Recognition of KikA by a nanobody

An arginine on a helix of the IncN plasmid protein KikA, from Burkholderia, offers a binder two things: a charged tip for polar bonds and a long stem for nonpolar packing. It belongs to the site that this nanobody is modelled to cover. Nothing here is measured in a laboratory; structures and outcomes alike are computed.

Target sequence: MKIRMLSLAAIVLAAAVSGQAEAKDNNDACGAILCLVGEAMGQGGGRACTPYLAKYFAIQVFHHGFSASRTASARRDFLNQCSSGDPAQKSLIDSRYGSKRDGP

Starting nanobody: QVQLVESGGGLVQAGGSLRLSCAASGYTSSIELMGWFRQAPGKEREGVAAMAWDTDATLYADSVKGRFTISRDKGKNTVYLQMDSLKPEDTATYYCAADLDTDDPFPYEQWGQGTQVTVSS

Predicted complex (target, then binder):
Amino acid sequence: MKIRMLSLAAIVLAAAVSGQAEAKDNNDACGAILCLVGEAMGQGGGRACTPYLAKYFAIQVFHHGFSASRTASARRDFLNQCSSGDPAQKSLIDSRYGSKRDGP
Amino acid sequence: QVQLVESGGGLVQAGGSLRLSCAASGYTSSIELMGWFRQAPGKEREGVAAMAWDTDATLYADSVKGRFTISRDKGKNTVYLQMDSLKPEDTATYYCAADLDTDDPFPYEQWGQGTQVTVSS
Repeated sequence: MKIRMLSLAAIVLAAAVSGQAEAKDNNDACGAILCLVGEAMGQGGGRACTPYLAKYFAIQVFHHGFSASRTASARRDFLNQCSSGDPAQKSLIDSRYGSKRDGP
Repeated sequence: QVQLVESGGGLVQAGGSLRLSCAASGYTSSIELMGWFRQAPGKEREGVAAMAWDTDATLYADSVKGRFTISRDKGKNTVYLQMDSLKPEDTATYYCAADLDTDDPFPYEQWGQGTQVTVSS
């Protein structure tokens, strides 16, 4: 009689709602992750990385002058458009580069 | 402006562990990242692990993930590399390096002298 809890159904509903297919990744965000990881590991990607680095560092937010914290937040949102990106990589990129006005 | 001194290298059997230390001195407030690198004879230097100085953010080379752990003690201006499950392939000179917040755009401006790690089979 207690088997009607349908924790399976509740789990399925939660999984179905939260288990939606991943959105298509933004190639610019994924490229930025790959290129910035290379920079952080001392092995930058050269000119192939120039467009990806340029897009990342062009994200700048001003609020009574350059806002490091708002810029970091906007860059984090950009990197998260690459859902396949490693969270640890994104976190290190945010820490090192997220609040910097100019890049390497 | 930043001096780095590694220690903790040595000879260890495969499967063993070592902990490397890198003590930083000088203008350490300029450090953005600390990194561990290694170079075996006749090979190019490769990044092993990196850590943001002011956060817990870390990054590892695929070849060491799950075996090596980078950490730091900001009070001692020291970064560590715990190396477990060592393999003969890990034999190299290990260097710590600091990526500084300067006008120079090149990463990892300051390097230690290196410490030898030899893993016997």

Numbering is sequential along each chain and follows no antibody scheme. The arginine is target R96. At the start, binder E32 and L33 lie against it and D99 pairs with its charge, while binder F37, L59 and Y108 cover the area around target A40, M41 and G42. Each design is compared with the working design, the best so far.

1. Swap in L33→T and the nanobody ends up a far weaker predicted binder. In CDR1, L33 rests against target A40 and R96; with threonine, no reliable binding pose emerges. The shorter, more polar side chain probably cannot fill that space. Leucine stays.

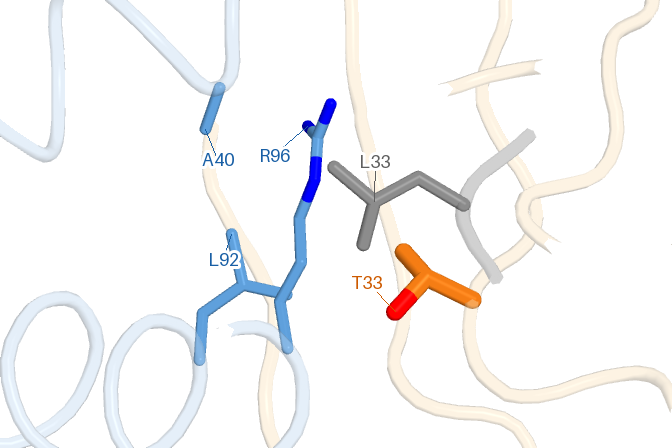
L33→T beside target A40, L92 and R96, with the old side chain gray, the new one orange and target residues blue. Each close-up shows one of several predicted models, with close polar atoms joined by dashes; the description keeps to bonds found in a majority of the models.

2. The model suggests that A57→P/T58→R/L59→F/P107→T leaves affinity much lower. In CDR2, A57 meets target L92, and L59 nestles among target V37, M41, Q89 and L92; binder T58 and P107 are peripheral. The variant cannot be placed with confidence and is dropped. Disturbed CDR2 packing is plausible, but no single replacement can be blamed.

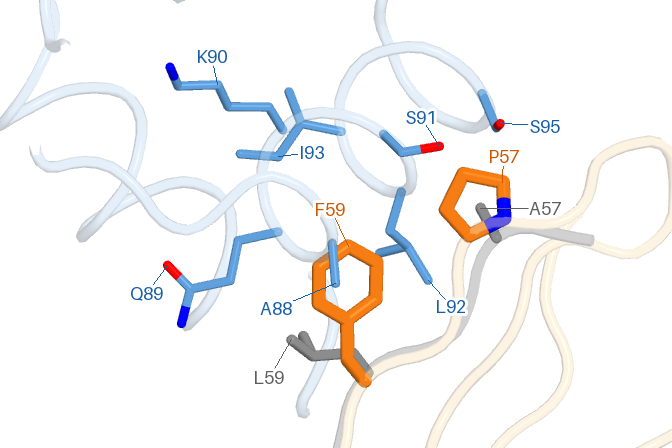
L59→F and A57→P, overlaid on the earlier pose near target Q89, S91 and L92.

3. With L33→Y/Y108→R, binding is expected to decrease sharply. Y108, in CDR3, lies over target A40 and G42 and hydrogen-bonds to the A40 backbone. Binder L33 also touches A40, so both replacements may upset the same patch. No dependable pose results, and neither is kept.

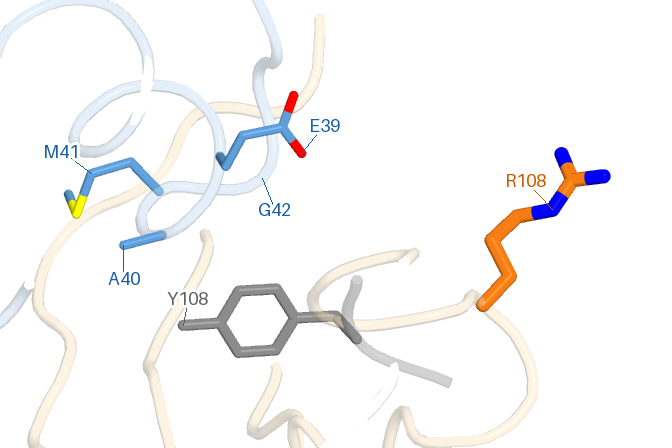
Y108→R, overlaid on the earlier pose beside target E39 to G42.

4. D54→N/P105→V is predicted to make the nanobody bind better. Position 54, in CDR2, has no stable target contact before or after, and in CDR3 valine meets target P104 just as proline does. Releasing proline's backbone constraint might help, but the contacts do not explain the gain. Both replacements enter the working design.

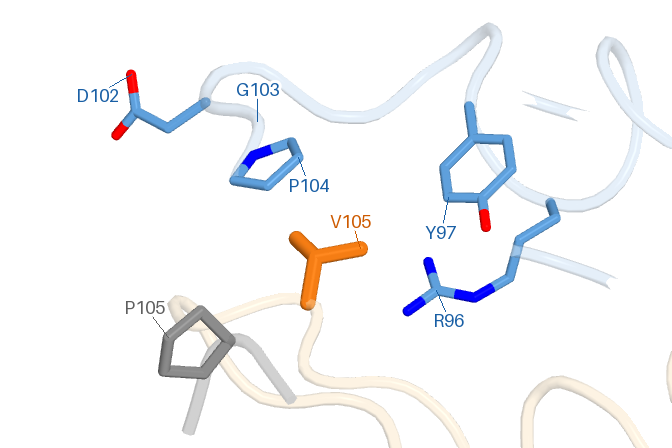
P105→V near target R96, Y97 and P104.

5. If A50→T/A52→G/L59→Y/Y108→F is applied, predicted binding falls steeply. The two CDR2 alanines only graze the target, both near its L92. Tyrosine adds bulk at binder position 59, while phenylalanine at 108 lacks the hydroxyl that probably bonds to the target A40 backbone. Either could matter, but the pose is too uncertain to tell. The set is discarded.

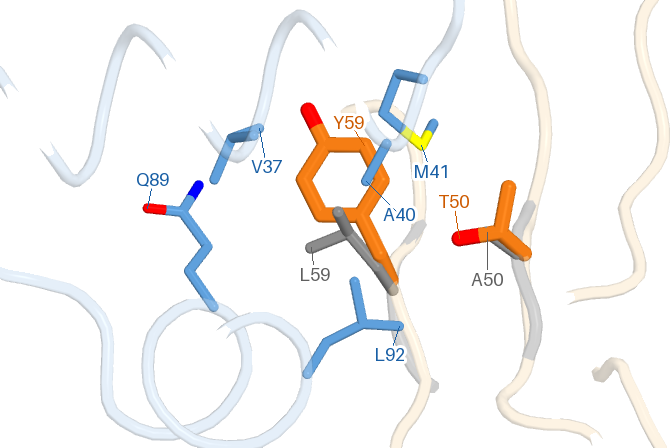
L59→Y and A50→T, overlaid on the earlier pose near target V37, M41 and L92.

6. Swap in E32→Y and the nanobody is predicted to bind much like the working design. This CDR1 residue gives up a salt bridge to target K100 and packing against R96, and the tyrosine only brushes S95 and R96. Contacts shift elsewhere too, and gains such as a backbone hydrogen bond between binder G47 and target M41 may offset the losses. E32 stays.

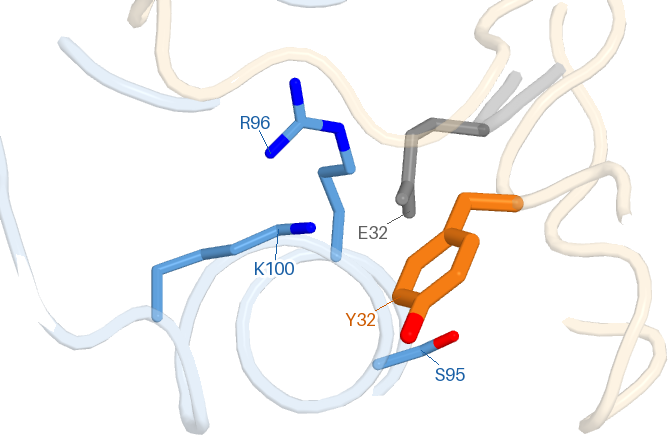
E32→Y beside target S95, R96 and K100.

7. The model suggests that D99→Q leaves affinity far higher. In CDR3, aspartate forms a salt bridge with target R96; glutamine instead hydrogen-bonds to R96, Y97 and the backbone of E39. The longer, neutral amide can both donate and accept hydrogen bonds, which apparently lets it link two helical stretches of the target. R96 also gains a salt bridge to binder E32 and a hydrogen bond to the V105 backbone, while binder L33 reaches target L92. Q99 is carried forward.

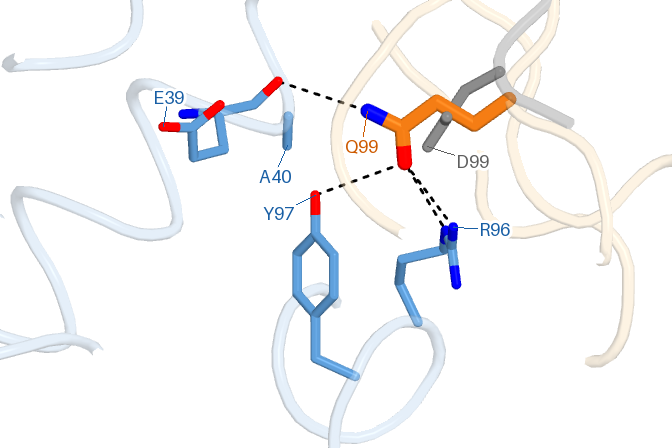
D99→Q among target E39, A40, R96 and Y97.

8. With N54→D/T58→L/L59→G/Y108→H, binding is expected to drop far below that of the working design. Binder N54 and T58 hardly reach the target. Likelier causes are the removal of the leucine that covers target M41 and L92, and the shorter ring facing target A40. No credible pose is available to separate them, and all four are rejected.

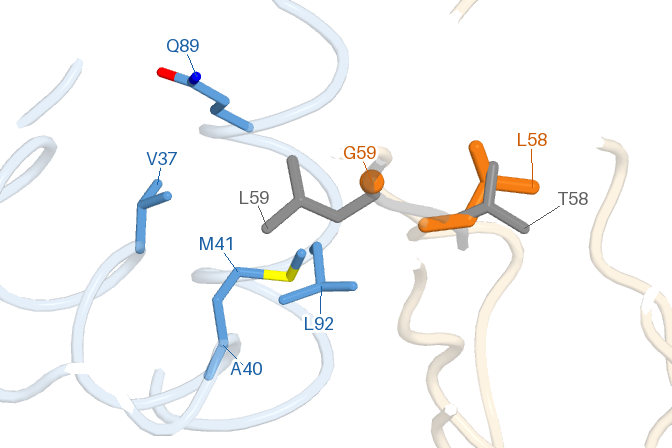
L59→G and T58→L, overlaid on the earlier pose near target M41, Q89 and L92.

9. M51→W/V105→W makes the nanobody a poorer binder in the prediction. Position 51, in CDR2, skims target L92 either way. W105 reaches target P104, but its backbone bond to R96 is lost, as is the bond from binder Q99 to target Y97. The large indole may displace the loop, though its effect is not isolated. Neither replacement is retained.

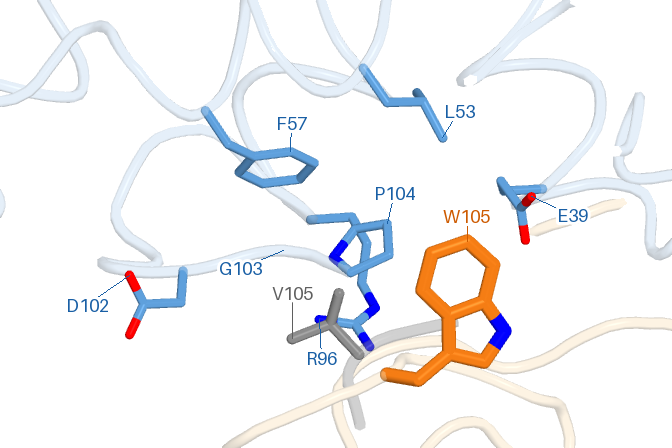
V105→W near target F57, R96 and P104.

10. If L33→F/M51→F/A52→W/D101→N is applied, computed binding goes down greatly, and the nanobody has no settled placement. Three aromatic rings arrive at positions near target L92, where they may crowd one another. The fourth replacement removes the CDR3 charge that pairs with target K100. The working design stands.

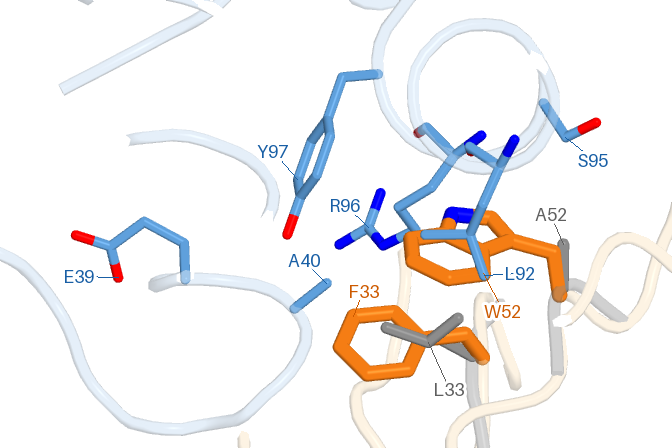
L33→F and A52→W, overlaid on the earlier pose near target A40, L92 and R96.

11. Swap in F106→N and the nanobody ends up a weaker predicted binder. This CDR3 phenylalanine occupies a largely hydrophobic pocket formed by target L36, E39, L53, F57, Y97 and P104, whereas asparagine merely grazes R96. Binder V105 gains packing on target Y97 and P104 but loses its backbone bond, and binder D104 approaches the like-charged target D102. The ring appears both to fill the pocket and to position the loop, and it stays.

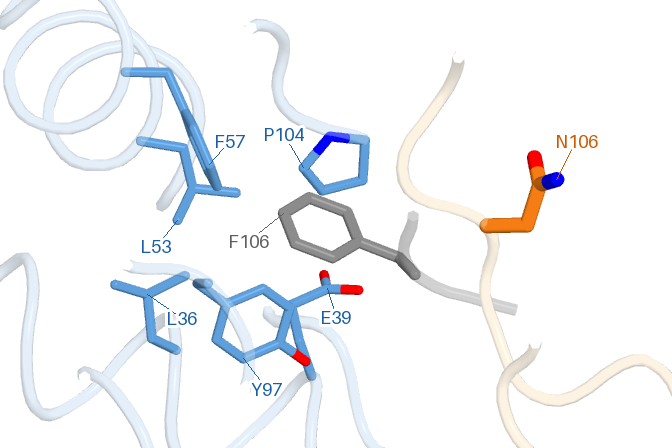
F106→N among target L36, L53, F57 and Y97.

12. The model suggests that L33→F/Y108→M leaves affinity much lower, with no trustworthy pose. Both new side chains are hydrophobic, so that property alone seems insufficient around target A40. Phenylalanine is bulkier than leucine, and methionine has neither tyrosine's ring nor its hydroxyl. The pair is set aside.

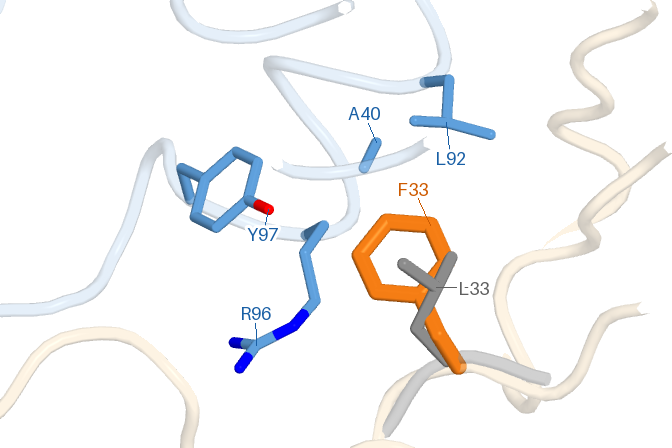
L33→F, overlaid on the earlier pose beside target A40, L92 and R96.

13. With M34→I, binding is expected to stay about level. Although adjacent to L33 in CDR1, neither side chain makes a lasting target contact, which probably explains the tolerance. The working design keeps methionine.

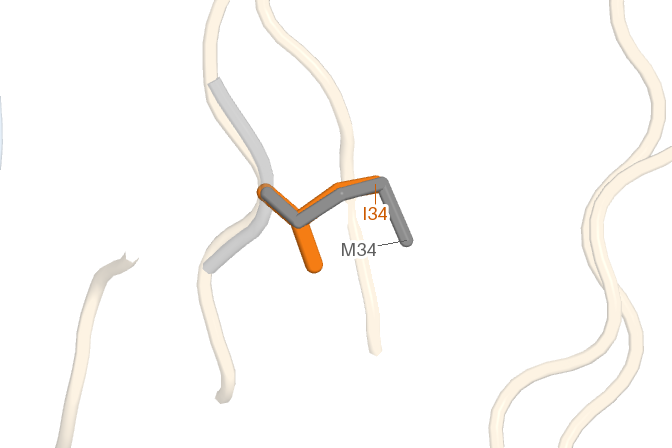
M34→I, with no target residue close enough to be drawn.

14. L33→Q/T55→H/A57→Y/F106→L is predicted to make binding far worse. Every replacement alters a contact: binder L33 with target A40, L92 and R96, T55 with S95, A57 with L92, and F106 with its pocket. No reliable complex emerges, so the loss cannot be apportioned. None is kept.

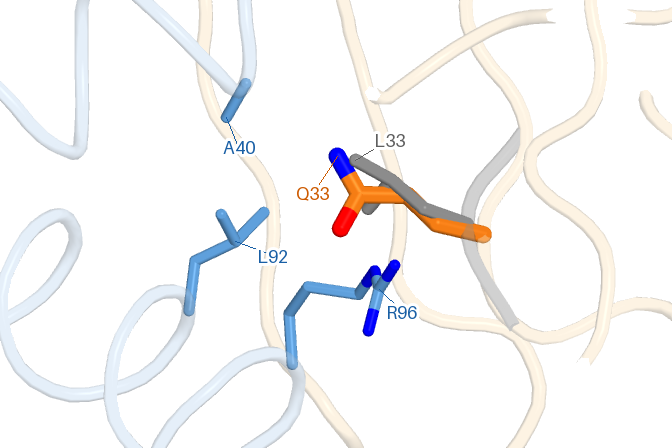
L33→Q, overlaid on the earlier pose beside target A40, L92 and R96.

15. If D56→G/L59→N/V105→F/P107→K is applied, predicted binding goes up. F105 preserves the backbone bond to target R96 and adds packing against F57, R96, Y97, K100, G103 and P104, suggesting that a phenyl ring fits here better than an indole. N59 loses target V37 and L92 but still meets M41 and now hydrogen-bonds to Q89. Binder A57 gains target S91, and L33 loses L92. Positions 56 and 107 make no steady contact in either form. The new ring is a plausible contributor, but the replacements are not separated, and all four are carried forward.

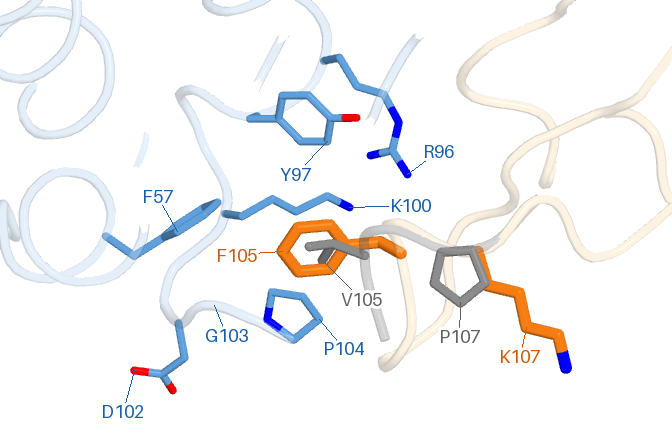
V105→F and P107→K with target F57, R96, Y97 and P104.

16. Swap in Y108→T and the nanobody ends up a much weaker predicted binder, without a convincing pose. Threonine retains a hydroxyl but is probably too short to reach the target A40 backbone or cover G42. This lone replacement shows that position 108 matters in its own right. Tyrosine stays.

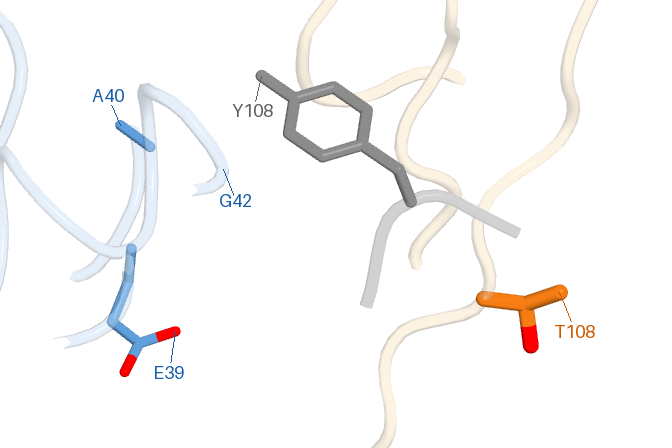
Y108→T, overlaid on the earlier pose beside target E39, A40 and G42.

The best overall is design 15, which differs from the start by D54→N/D56→G/L59→N/D99→Q/P105→F/P107→K. It is predicted to bind far better than the starting nanobody, with a confidently modelled interface.

Final sequence: QVQLVESGGGLVQAGGSLRLSCAASGYTSSIELMGWFRQAPGKEREGVAAMAWNTGATNYADSVKGRFTISRDKGKNTVYLQMDSLKPEDTATYYCAAQLDTDDFFKYEQWGQGTQVTVSS

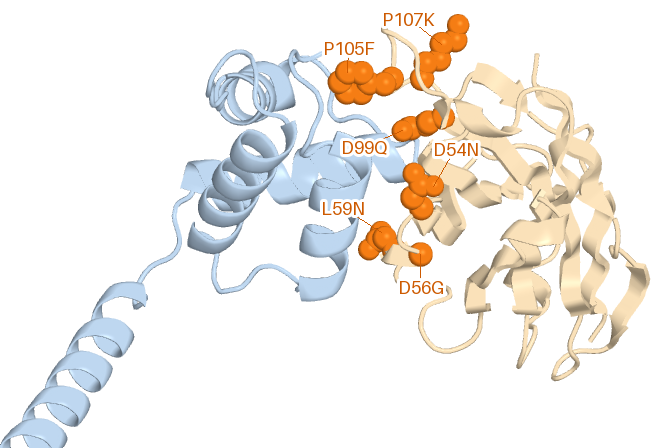
The whole final complex, with the target pale blue, the binder pale orange and side chains that differ from the start as orange spheres.

The predictions favor a binder that surrounds target R96 and covers the nonpolar surfaces beside it. That means leucine at binder position 33, glutamine over aspartate at 99, phenylalanine in the pocket at 106, and tyrosine at 108 against target A40. Phenylalanine at 105 and asparagine at 59 also suit the site, though their support comes from a combined change. Framework F37 and CDR2 residues T55 and A57 supply further contacts. Binder E32 and D101 pair with target K100, although the charge at 32 appears dispensable where tested.

The predictions disfavor small polar side chains at 33, 106 and 108. Every other replacement tried at 33 or 108, and every design adding aromatic bulk to CDR2, also fares poorly, though always in combination with other changes.